# Nanobody mutations against a TACK-group transcription elongation factor

Target sequence: MGRRKRRVIKVFKRKLPKILACPRCGNISLIVERVSDDLVNIKCGTCHLLYSYPASKEKEYIDTYNEFIDKINSGEIKI

Starting nanobody: QVQLVESGGGLVQPGGSLRLSCAASGFSISDHGNSWVRQAPGEGFEWVSSIDINGTTYDGDSAKGRFTTSRDDAKNTLYLQMSNLQPEDTGVYYCATHVYYYDGGWEHSWGQGTQVTVSS

Modelled complex:
């Protein structure tokens, strides 16, 4: 199945973080990386946003990021 | 099919310089944005720098004034020129090629990394 989440170009990247656009500064310097079975760190290398976010290990990093963005937009999370 | 291979790491003294290379195969490196990311022993990942498809570079605090990211399209290779290296720059350096992905994110193809050790 050719899919948008293609895992793949060639390599499954479950151990490596995602690099994403920062919701505070807009730069593609935001790293989402897992620190435990239920926690990820979300940190920006440009503006130094740092947030520890609950996320089960089954959840894809992009889904965690989208939840984080939604909570910022709703005001549940302040950055 | 798609592959990134980092090289050029090594042991240097504080104040020294290294040039890291990231050779791409299976795709054209100029069709995507690229990033350098590093991981120190026992720590999380740190974004170092990026270069976009237009050649514009973006530097993290650790890179500003010391590291230069560039791309040679003819050699299909991304470079990181590092100068004035300090012990805190020790770590494994990875290149990642952005493969654009929707929803504000990027899918990345990652290399295996190259070790940089800065020690007297």
């Amino acid at each position: 199945m050719g899919r948008r989440k293609r895992r793949v170009i060639k390599v499954f990247k479950r151990k490596l973080p995602k690099i994403l656009a920062c919701p505070r500064c807009g730069n593609i310097s935001l790293i989402v990386e897992r620190v435990s079975d239920d926690l990820v760190n979300i940190k920006c290398g440009t503006c130094h946003l740092l947030y520890s976010y609950p996320a089960s290990k089954e959840k894809e990093y992009i889904d965690t990021y989208n939840e984080f963005i939604d909570k910022i937009n709703s005001g549940e999370i302040k950055i | 099919q798609v592959q990134l291979v980092e090289s050029g790491g090594g042991l240097v003294q504080p104040g020294g310089s290294l040039r890291l290379s990231c050779a791409a195969s299976g795709f054209s490196i100029s069709d995507h944005g690229n990033s350098w990311v590093r991981q120190a022993p026992g720590e999380g990942f740190e974004w170092v720098s990026s270069i976009d498809i237009n050649g514009t570079t973006y530097d993290g605090d650790s890179a500003k004034g010391r590291f230069t990211t560039s791309r040679d399209d003819a050699k299909n290779t991304l470079y990181l020129q590092m100068s004035n290296l300090q012990p805190e720059d020790t770590g494994v350096y990875y290149c990642a090629t952005h493969v654009y992905y929707y929803d504000g994110g990027w899918e990345h193809s990652w290399g295996q990394g190259t070790q940089v050790t800065v020690s007297s």

The site on this elongation factor combines strand residues (Lys18, Ile19, Leu20, Ser29, Ile31, Glu33, Lys43, His48) with loop residues such as Leu16, Pro17, Asn27 and Ile28. The starting nanobody meets it with CDR3 and framework side chains, including Phe45, Trp47 and Trp110.

Every structure and outcome here is computed, with no binding measurements behind it. Numbering is sequential along each chain, not by an antibody scheme. Each design mutates the template, meaning the best nanobody so far, and is compared with it.

## Ser35Leu and His98Met

Ser35 in CDR1 grazes target Ile19, and His98 in CDR3 rests against target Ile28. With these mutations, the predicted interaction is badly undermined. No reliable binding mode emerges. Leucine may crowd a tight space, or the histidine ring may be missed.

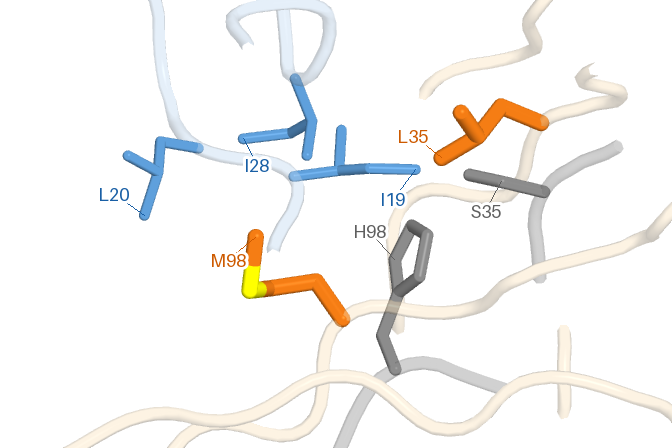
His98Met and Ser35Leu near target Ile19, Leu20 and Ile28, with old side chains gray, new ones orange and target residues blue. The close-ups each come from a single predicted structure, whose polar contacts are dashed; the text counts only contacts that most of the models share.

## Tyr102Gln and His108Val

In CDR3, Tyr102 has no consistent contact, while His108 lies against target Lys18 and Ile19 and hydrogen-bonds to the Ile19 backbone. Introduced into the template, the pair produces a large loss in predicted binding. The nanobody cannot be placed reliably. Valine's side chain cannot hydrogen-bond, which makes it the likelier cause.

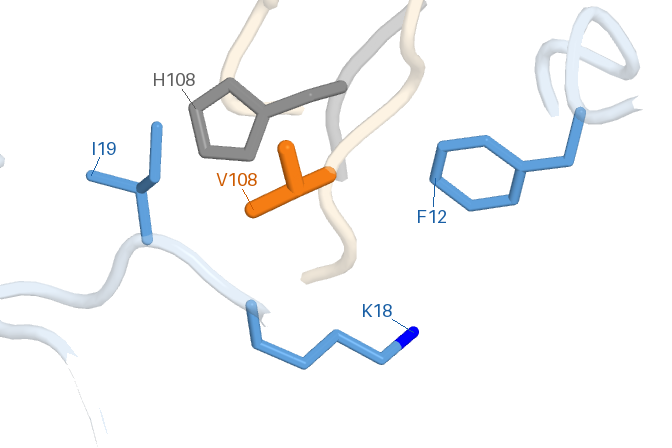
His108Val with target Phe12, Lys18 and Ile19.

## Ser35Tyr and Tyr101Lys

Ser35 only brushes target Ile19, and CDR3's Tyr101 has no regular partner. When both mutations are applied, contact with the target should weaken sharply. The binding mode becomes uncertain. Tyrosine may be too bulky at 35, and the lysine could be repelled by the target's basic N-terminal stretch.

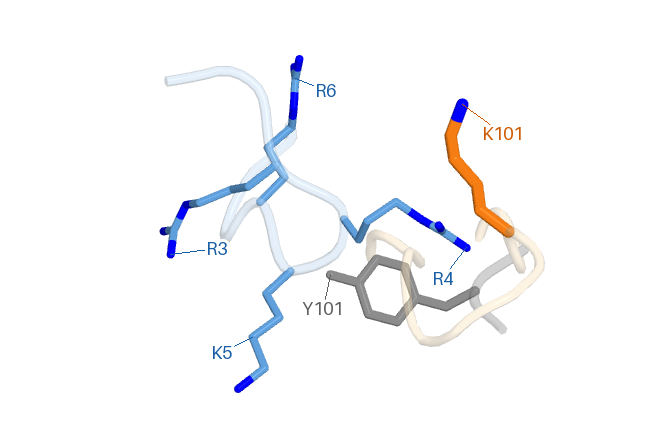
Tyr101Lys, overlaid on the template's pose, with target Arg3, Arg4, Lys5 and Arg6.

## Gly33Met, Tyr102Asp and His108Asn

Gly33 in CDR1 and Tyr102 make no lasting contact, whereas His108 bonds to the backbone of target Ile19. What this trio produces is much weaker predicted binding. No dependable complex forms in the model. Asparagine is polar but may fall short of that backbone, though the other mutations could also contribute.

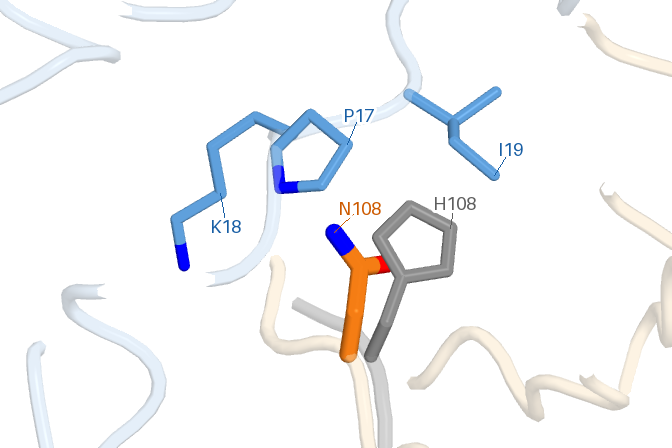
His108Asn, overlaid on the template's pose, with target Pro17, Lys18 and Ile19.

## Tyr58Lys and Val99Ile

Neither Tyr58 in CDR2 nor Val99 in CDR3 touches the target consistently. With these mutations, the predicted interaction is reinforced, and this design becomes the template.

The nanobody shifts, and Lys58 lies against target Asn27 and hydrogen-bonds to it. A long, flexible donor plausibly suits that polar loop residue. Ile99 makes no regular contact, but it could be shaping CDR3, so the credit cannot be assigned.

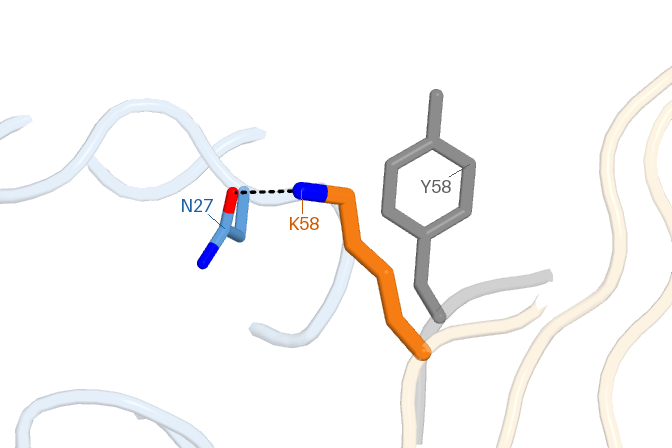
Tyr58Lys with target Asn27.

## Ser50Ala, Asp103Gln and Glu107Asp

Ser50 in CDR2 grazes target Ile28. In CDR3, Asp103 has no partner and Glu107 now only brushes target Lys18. Introduced into the template, these mutations produce a loss in predicted binding.

The binding position moves, Ala50 loses touch with Ile28, Gln103 finds no partner and Asp107 still skims Lys18. Such small contact changes explain little, although losing a hydroxyl or a negative charge might matter.

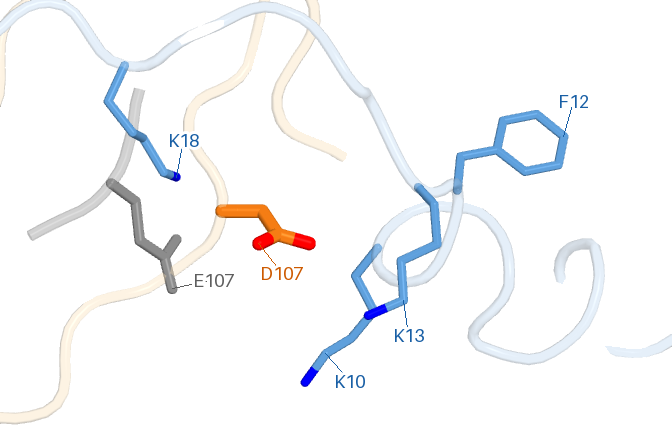
Glu107Asp, with the template overlaid on the new pose, beside target Lys10, Phe12, Lys13 and Lys18.

## Lys58Glu

Lys58 rests on target Asn27 and hydrogen-bonds to it. When Lys58Glu is applied, contact with the target should weaken greatly. The model no longer settles on a binding mode. This single mutation shows that position 58 matters, perhaps because glutamate cannot donate a hydrogen bond or because its charge is unwelcome here.

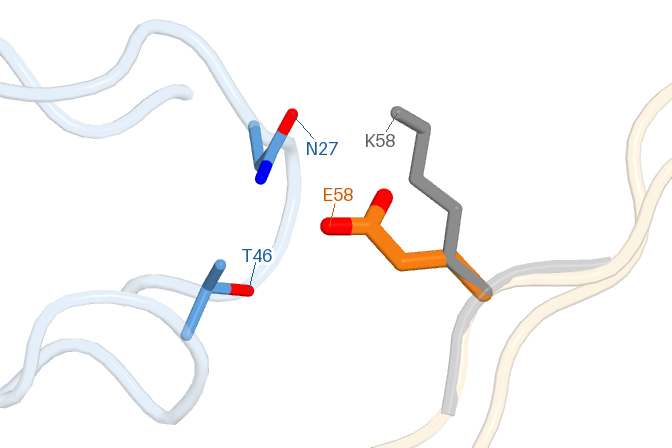
Lys58Glu, overlaid on the template's pose, with target Asn27 and Thr46.

## Lys58Glu and His108Asn

Lys58 bonds to target Asn27, and His108 to the backbone of target Ile19. What replacing both produces is far weaker predicted binding. Placement is again unreliable. Since Lys58Glu does this alone, we learn only that Asn108 does not rescue it.

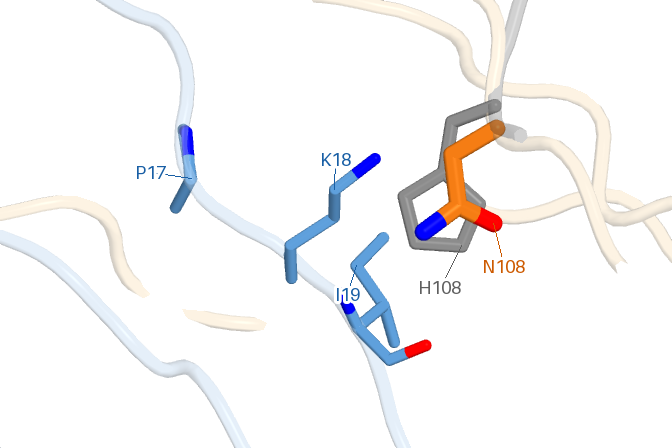
His108Asn, overlaid on the template's pose, beside target Pro17, Lys18 and Ile19.

## His108Gln

His108 contacts target Lys18 and Ile19, including the hydrogen bond to the Ile19 backbone. Due to His108Gln, the predicted interaction is strongly reinforced, and this design becomes the template.

Gln108 keeps both the hydrogen bond and the packing at Ile19 but gives up Lys18. The gain therefore seems to come from better fit. Glutamine has roughly histidine's reach, one carbon more than asparagine, and its flexible, neutral amide may meet the strand at a better angle.

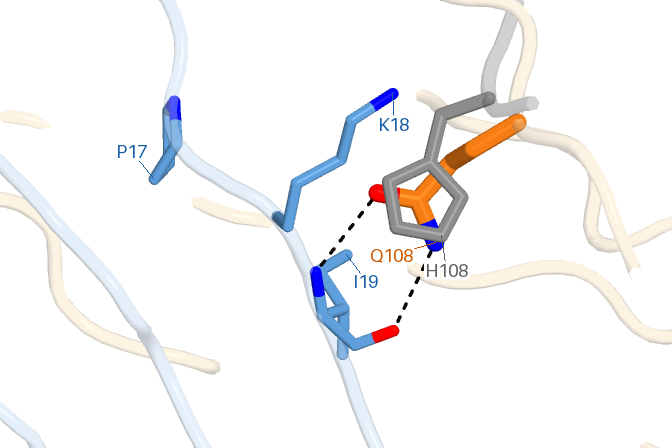
His108Gln with target Pro17, Lys18 and Ile19.

## Ser35Met, Ser50Asp and Tyr100Asn

Ser35 and Ser50 lightly touch target Ile19 and Ile28 respectively, and CDR3's Tyr100 has no stable contact. Introduced into the template, these mutations produce a large loss in predicted binding.

The nanobody docks differently. Met35 meets target Leu16 and Pro17, and Asp50 contacts Leu16 and forms a salt bridge with Arg14. Asn100 lies on target Phe12 and makes a backbone-to-backbone hydrogen bond with Lys10. These new contacts apparently cannot make up for the arrangement they replace.

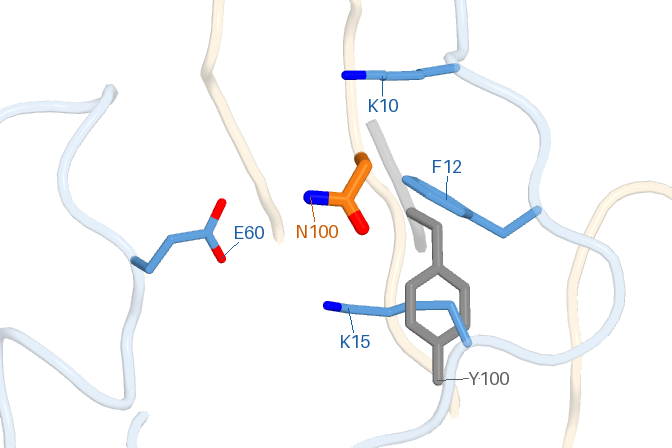
Tyr100Asn, with the template overlaid on the new pose, beside target Lys10, Phe12, Lys15 and Glu60.

## Tyr102Asp and Gln108Asp

Tyr102 has no regular partner, while Gln108 nestles against target Ile19 and bonds to its backbone. When both become aspartate, contact with the target should weaken markedly.

Asp108 retains the hydrogen bond but loses the packing, Asp102 stays unengaged, and framework Tyr94 loses contact with target Leu16. The bond alone seems insufficient, and a short, charged group may suit Ile19's surroundings poorly. An indirect effect of Tyr102Asp remains possible.

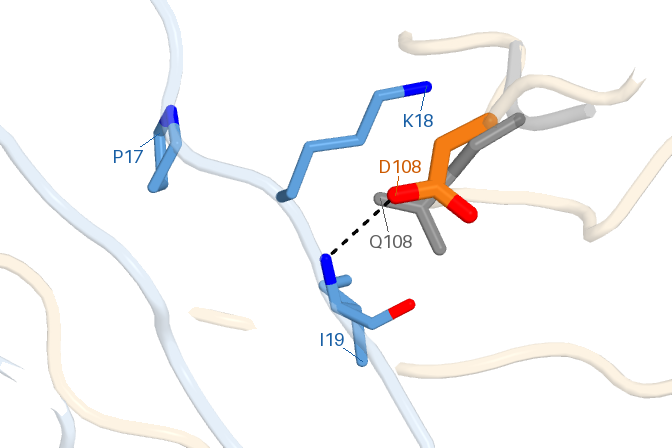
Gln108Asp, with the template overlaid on the new pose, beside target Pro17, Lys18 and Ile19.

## Ser28Thr and His32Asn

Ser28 and His32 sit in CDR1 without any consistent target contact. What these mutations produce is essentially unaltered predicted binding, and the template stays. Neither new residue engages the target, as you might expect for mild polar swaps outside the interface.

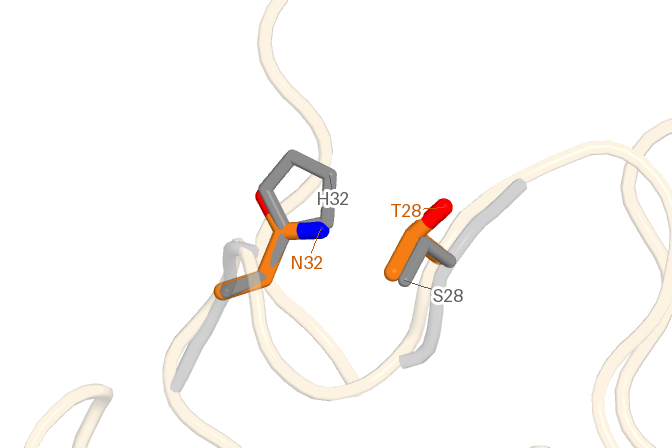
Ser28Thr and His32Asn, with the template overlaid on the new pose and no target residue near enough to draw.

## His98Phe, Trp106Tyr and Gln108Glu

In CDR3, His98 brushes target Ile19 and Ile28, Trp106 lies on target Leu20, and Gln108 bonds to the Ile19 backbone. With these mutations, the predicted interaction is severely undermined.

Phe98 settles against Ile19, and Tyr94 gains a hydrogen bond to target Arg14. However, Tyr106 leaves Leu20 and only skims Ile19, while Glu108 rests on target Lys18 without the backbone bond. Giving up those two anchors probably outweighs the additions.

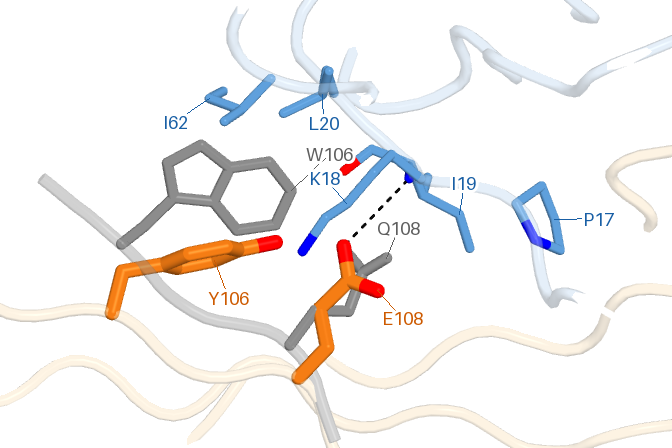
Gln108Glu and Trp106Tyr with target Pro17, Lys18, Ile19, Leu20 and Ile62.

## Gly33Met

Gly33 has no side chain and no regular target contact. Introduced into the template, Gly33Met produces no net change in predicted binding, so it is not kept. Met33 reaches target Ile28, a sensible hydrophobic pairing, but Lys58 stops resting on target Asn27. The two effects may cancel.

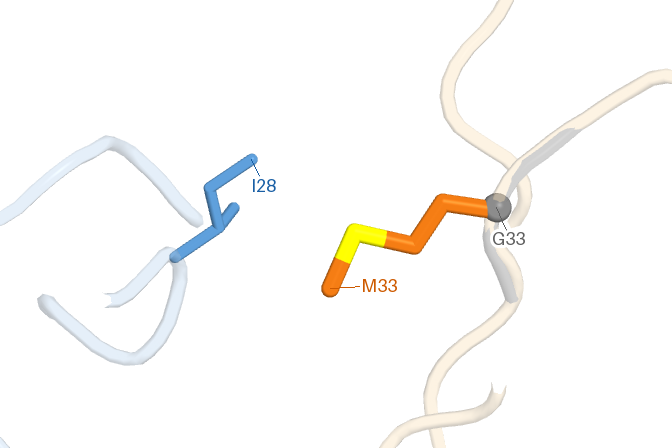
Gly33Met, with the template overlaid on the new pose, beside target Ile28.

## Gly33Met, Ser50Asn and Asn54Gly

Gly33 and CDR2's Asn54 have no consistent partners, and Ser50 grazes target Ile28. When these mutations are applied, contact with the target should strengthen, and this design becomes the template.

Met33 lies against the Ile28 side chain while Asn50 hydrogen-bonds to that residue's backbone, which serine did not do. Since Gly33Met alone is neutral, the gain probably needs at least one of the other mutations. Asn50 is the natural candidate, but Gly54, though it makes no contact, could help the CDR2 turn.

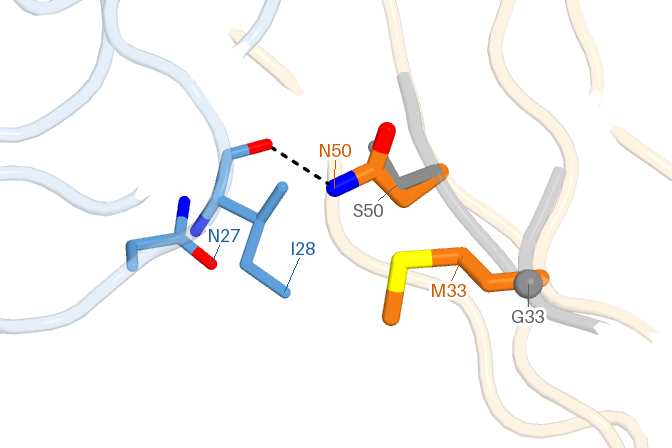
Ser50Asn and Gly33Met with target Asn27 and Ile28.

## Lys58Arg and Ala96Asp

Lys58 now only brushes target Asn27, and Ala96, at the base of CDR3, grazes target Ile19. What these mutations produce is much weaker predicted binding. No reliable complex emerges. Arginine preserves the charge at 58, so a carboxylate beside hydrophobic Ile19 is the more suspicious change, though neither is tested alone.

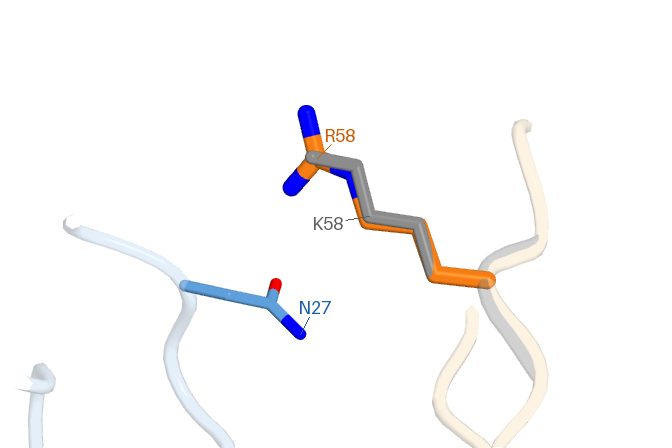
Lys58Arg, overlaid on the template's pose, with target Asn27.

## Met33Leu, Ser35Leu and His98Arg

Met33 rests on target Ile28, while Ser35 grazes target Ile19 and His98 sits against it. With these mutations, the predicted interaction is heavily undermined.

Leu33 keeps Ile28, Leu35 meets Ile19, and Arg98 contacts Ile28 and bonds to the Ile19 backbone. The nanobody shifts, bringing Trp47, Asn50 and Gln108 into new contacts with target Thr46, Asn27 and Lys18 respectively. But framework Val37 loses target Ile31, and Phe45 loses its backbone hydrogen bonds to target Glu33 and Lys43. Extra bulk at 35 and 98 may be levering the framework away.

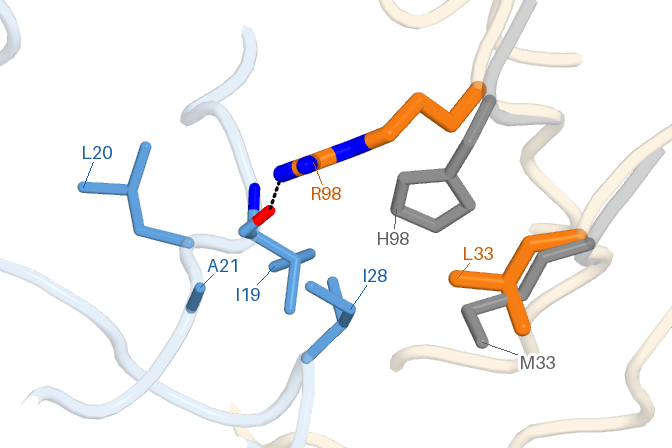
His98Arg and Met33Leu, with the template overlaid on the new pose, beside target Ile19, Leu20, Ala21 and Ile28.

## Met33Val and Ala96Pro

Met33 contacts target Ile28, and Ala96 lightly touches target Ile19. Introduced into the template, these mutations produce a large loss in predicted binding.

Both contacts survive, and Phe45 replaces Val37 against target Ile31. That hardly accounts for the drop. Proline lacks a backbone NH and may distort the strand leading into CDR3.

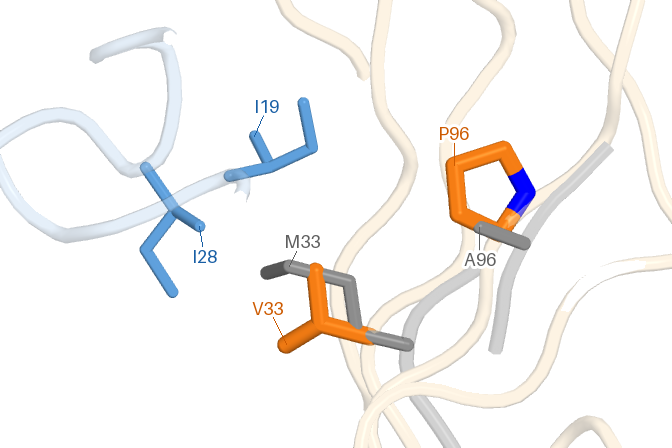
Met33Val and Ala96Pro with target Ile19 and Ile28.

## The best design and what this target wants

The best design carries Gly33Met, Ser50Asn, Asn54Gly, Tyr58Lys, Val99Ile and His108Gln. It is predicted to bind far better than the starting nanobody, and its interface is modelled with confidence.

Final sequence: QVQLVESGGGLVQPGGSLRLSCAASGFSISDHMNSWVRQAPGEGFEWVSNIDIGGTTKDGDSAKGRFTTSRDDAKNTLYLQMSNLQPEDTGVYYCATHIYYYDGGWEQSWGQGTQVTVSS

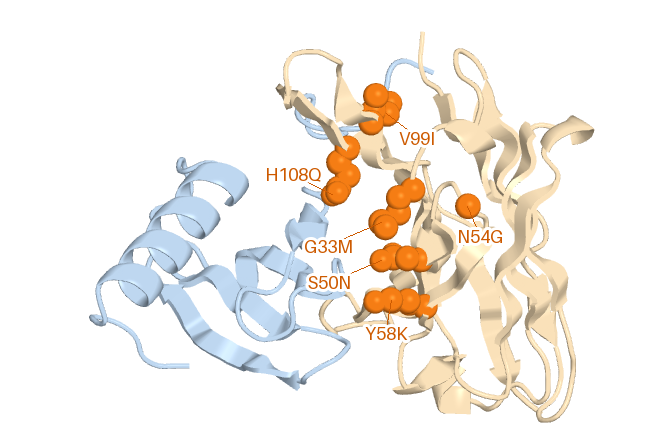
The final complex, with the target pale blue, the nanobody pale orange and side chains that differ from the start as orange spheres.

The predictions favor a broad hydrophobic face. Nanobody Val37, Phe45, Tyr94, His98 and Trp110 together cover target Leu16, Pro17, Ile19 and Ile31. Trp106 rests on target Leu20, and Trp47 on target Ser29, Ile31 and Gly45. Phe45 adds backbone hydrogen bonds to target Glu33 and Lys43, and Asp61 bonds to target His48.

Around that face, they favor neutral amides that reach the target's backbone. The best evidence is for Gln108 at target Ile19. Asn50 at target Ile28, with Met33 covering the same residue, is supported only in combination. At position 58, lysine is strongly preferred to glutamate, although its contact with target Asn27 ends up slight.

The predictions also favor small residues at 35 and 96, histidine at 98, and no short or acidic side chain at 108, though those warnings all come from combined mutations. Above all, they argue against buying new contacts at the cost of the framework's seating or the hold on target Ile19.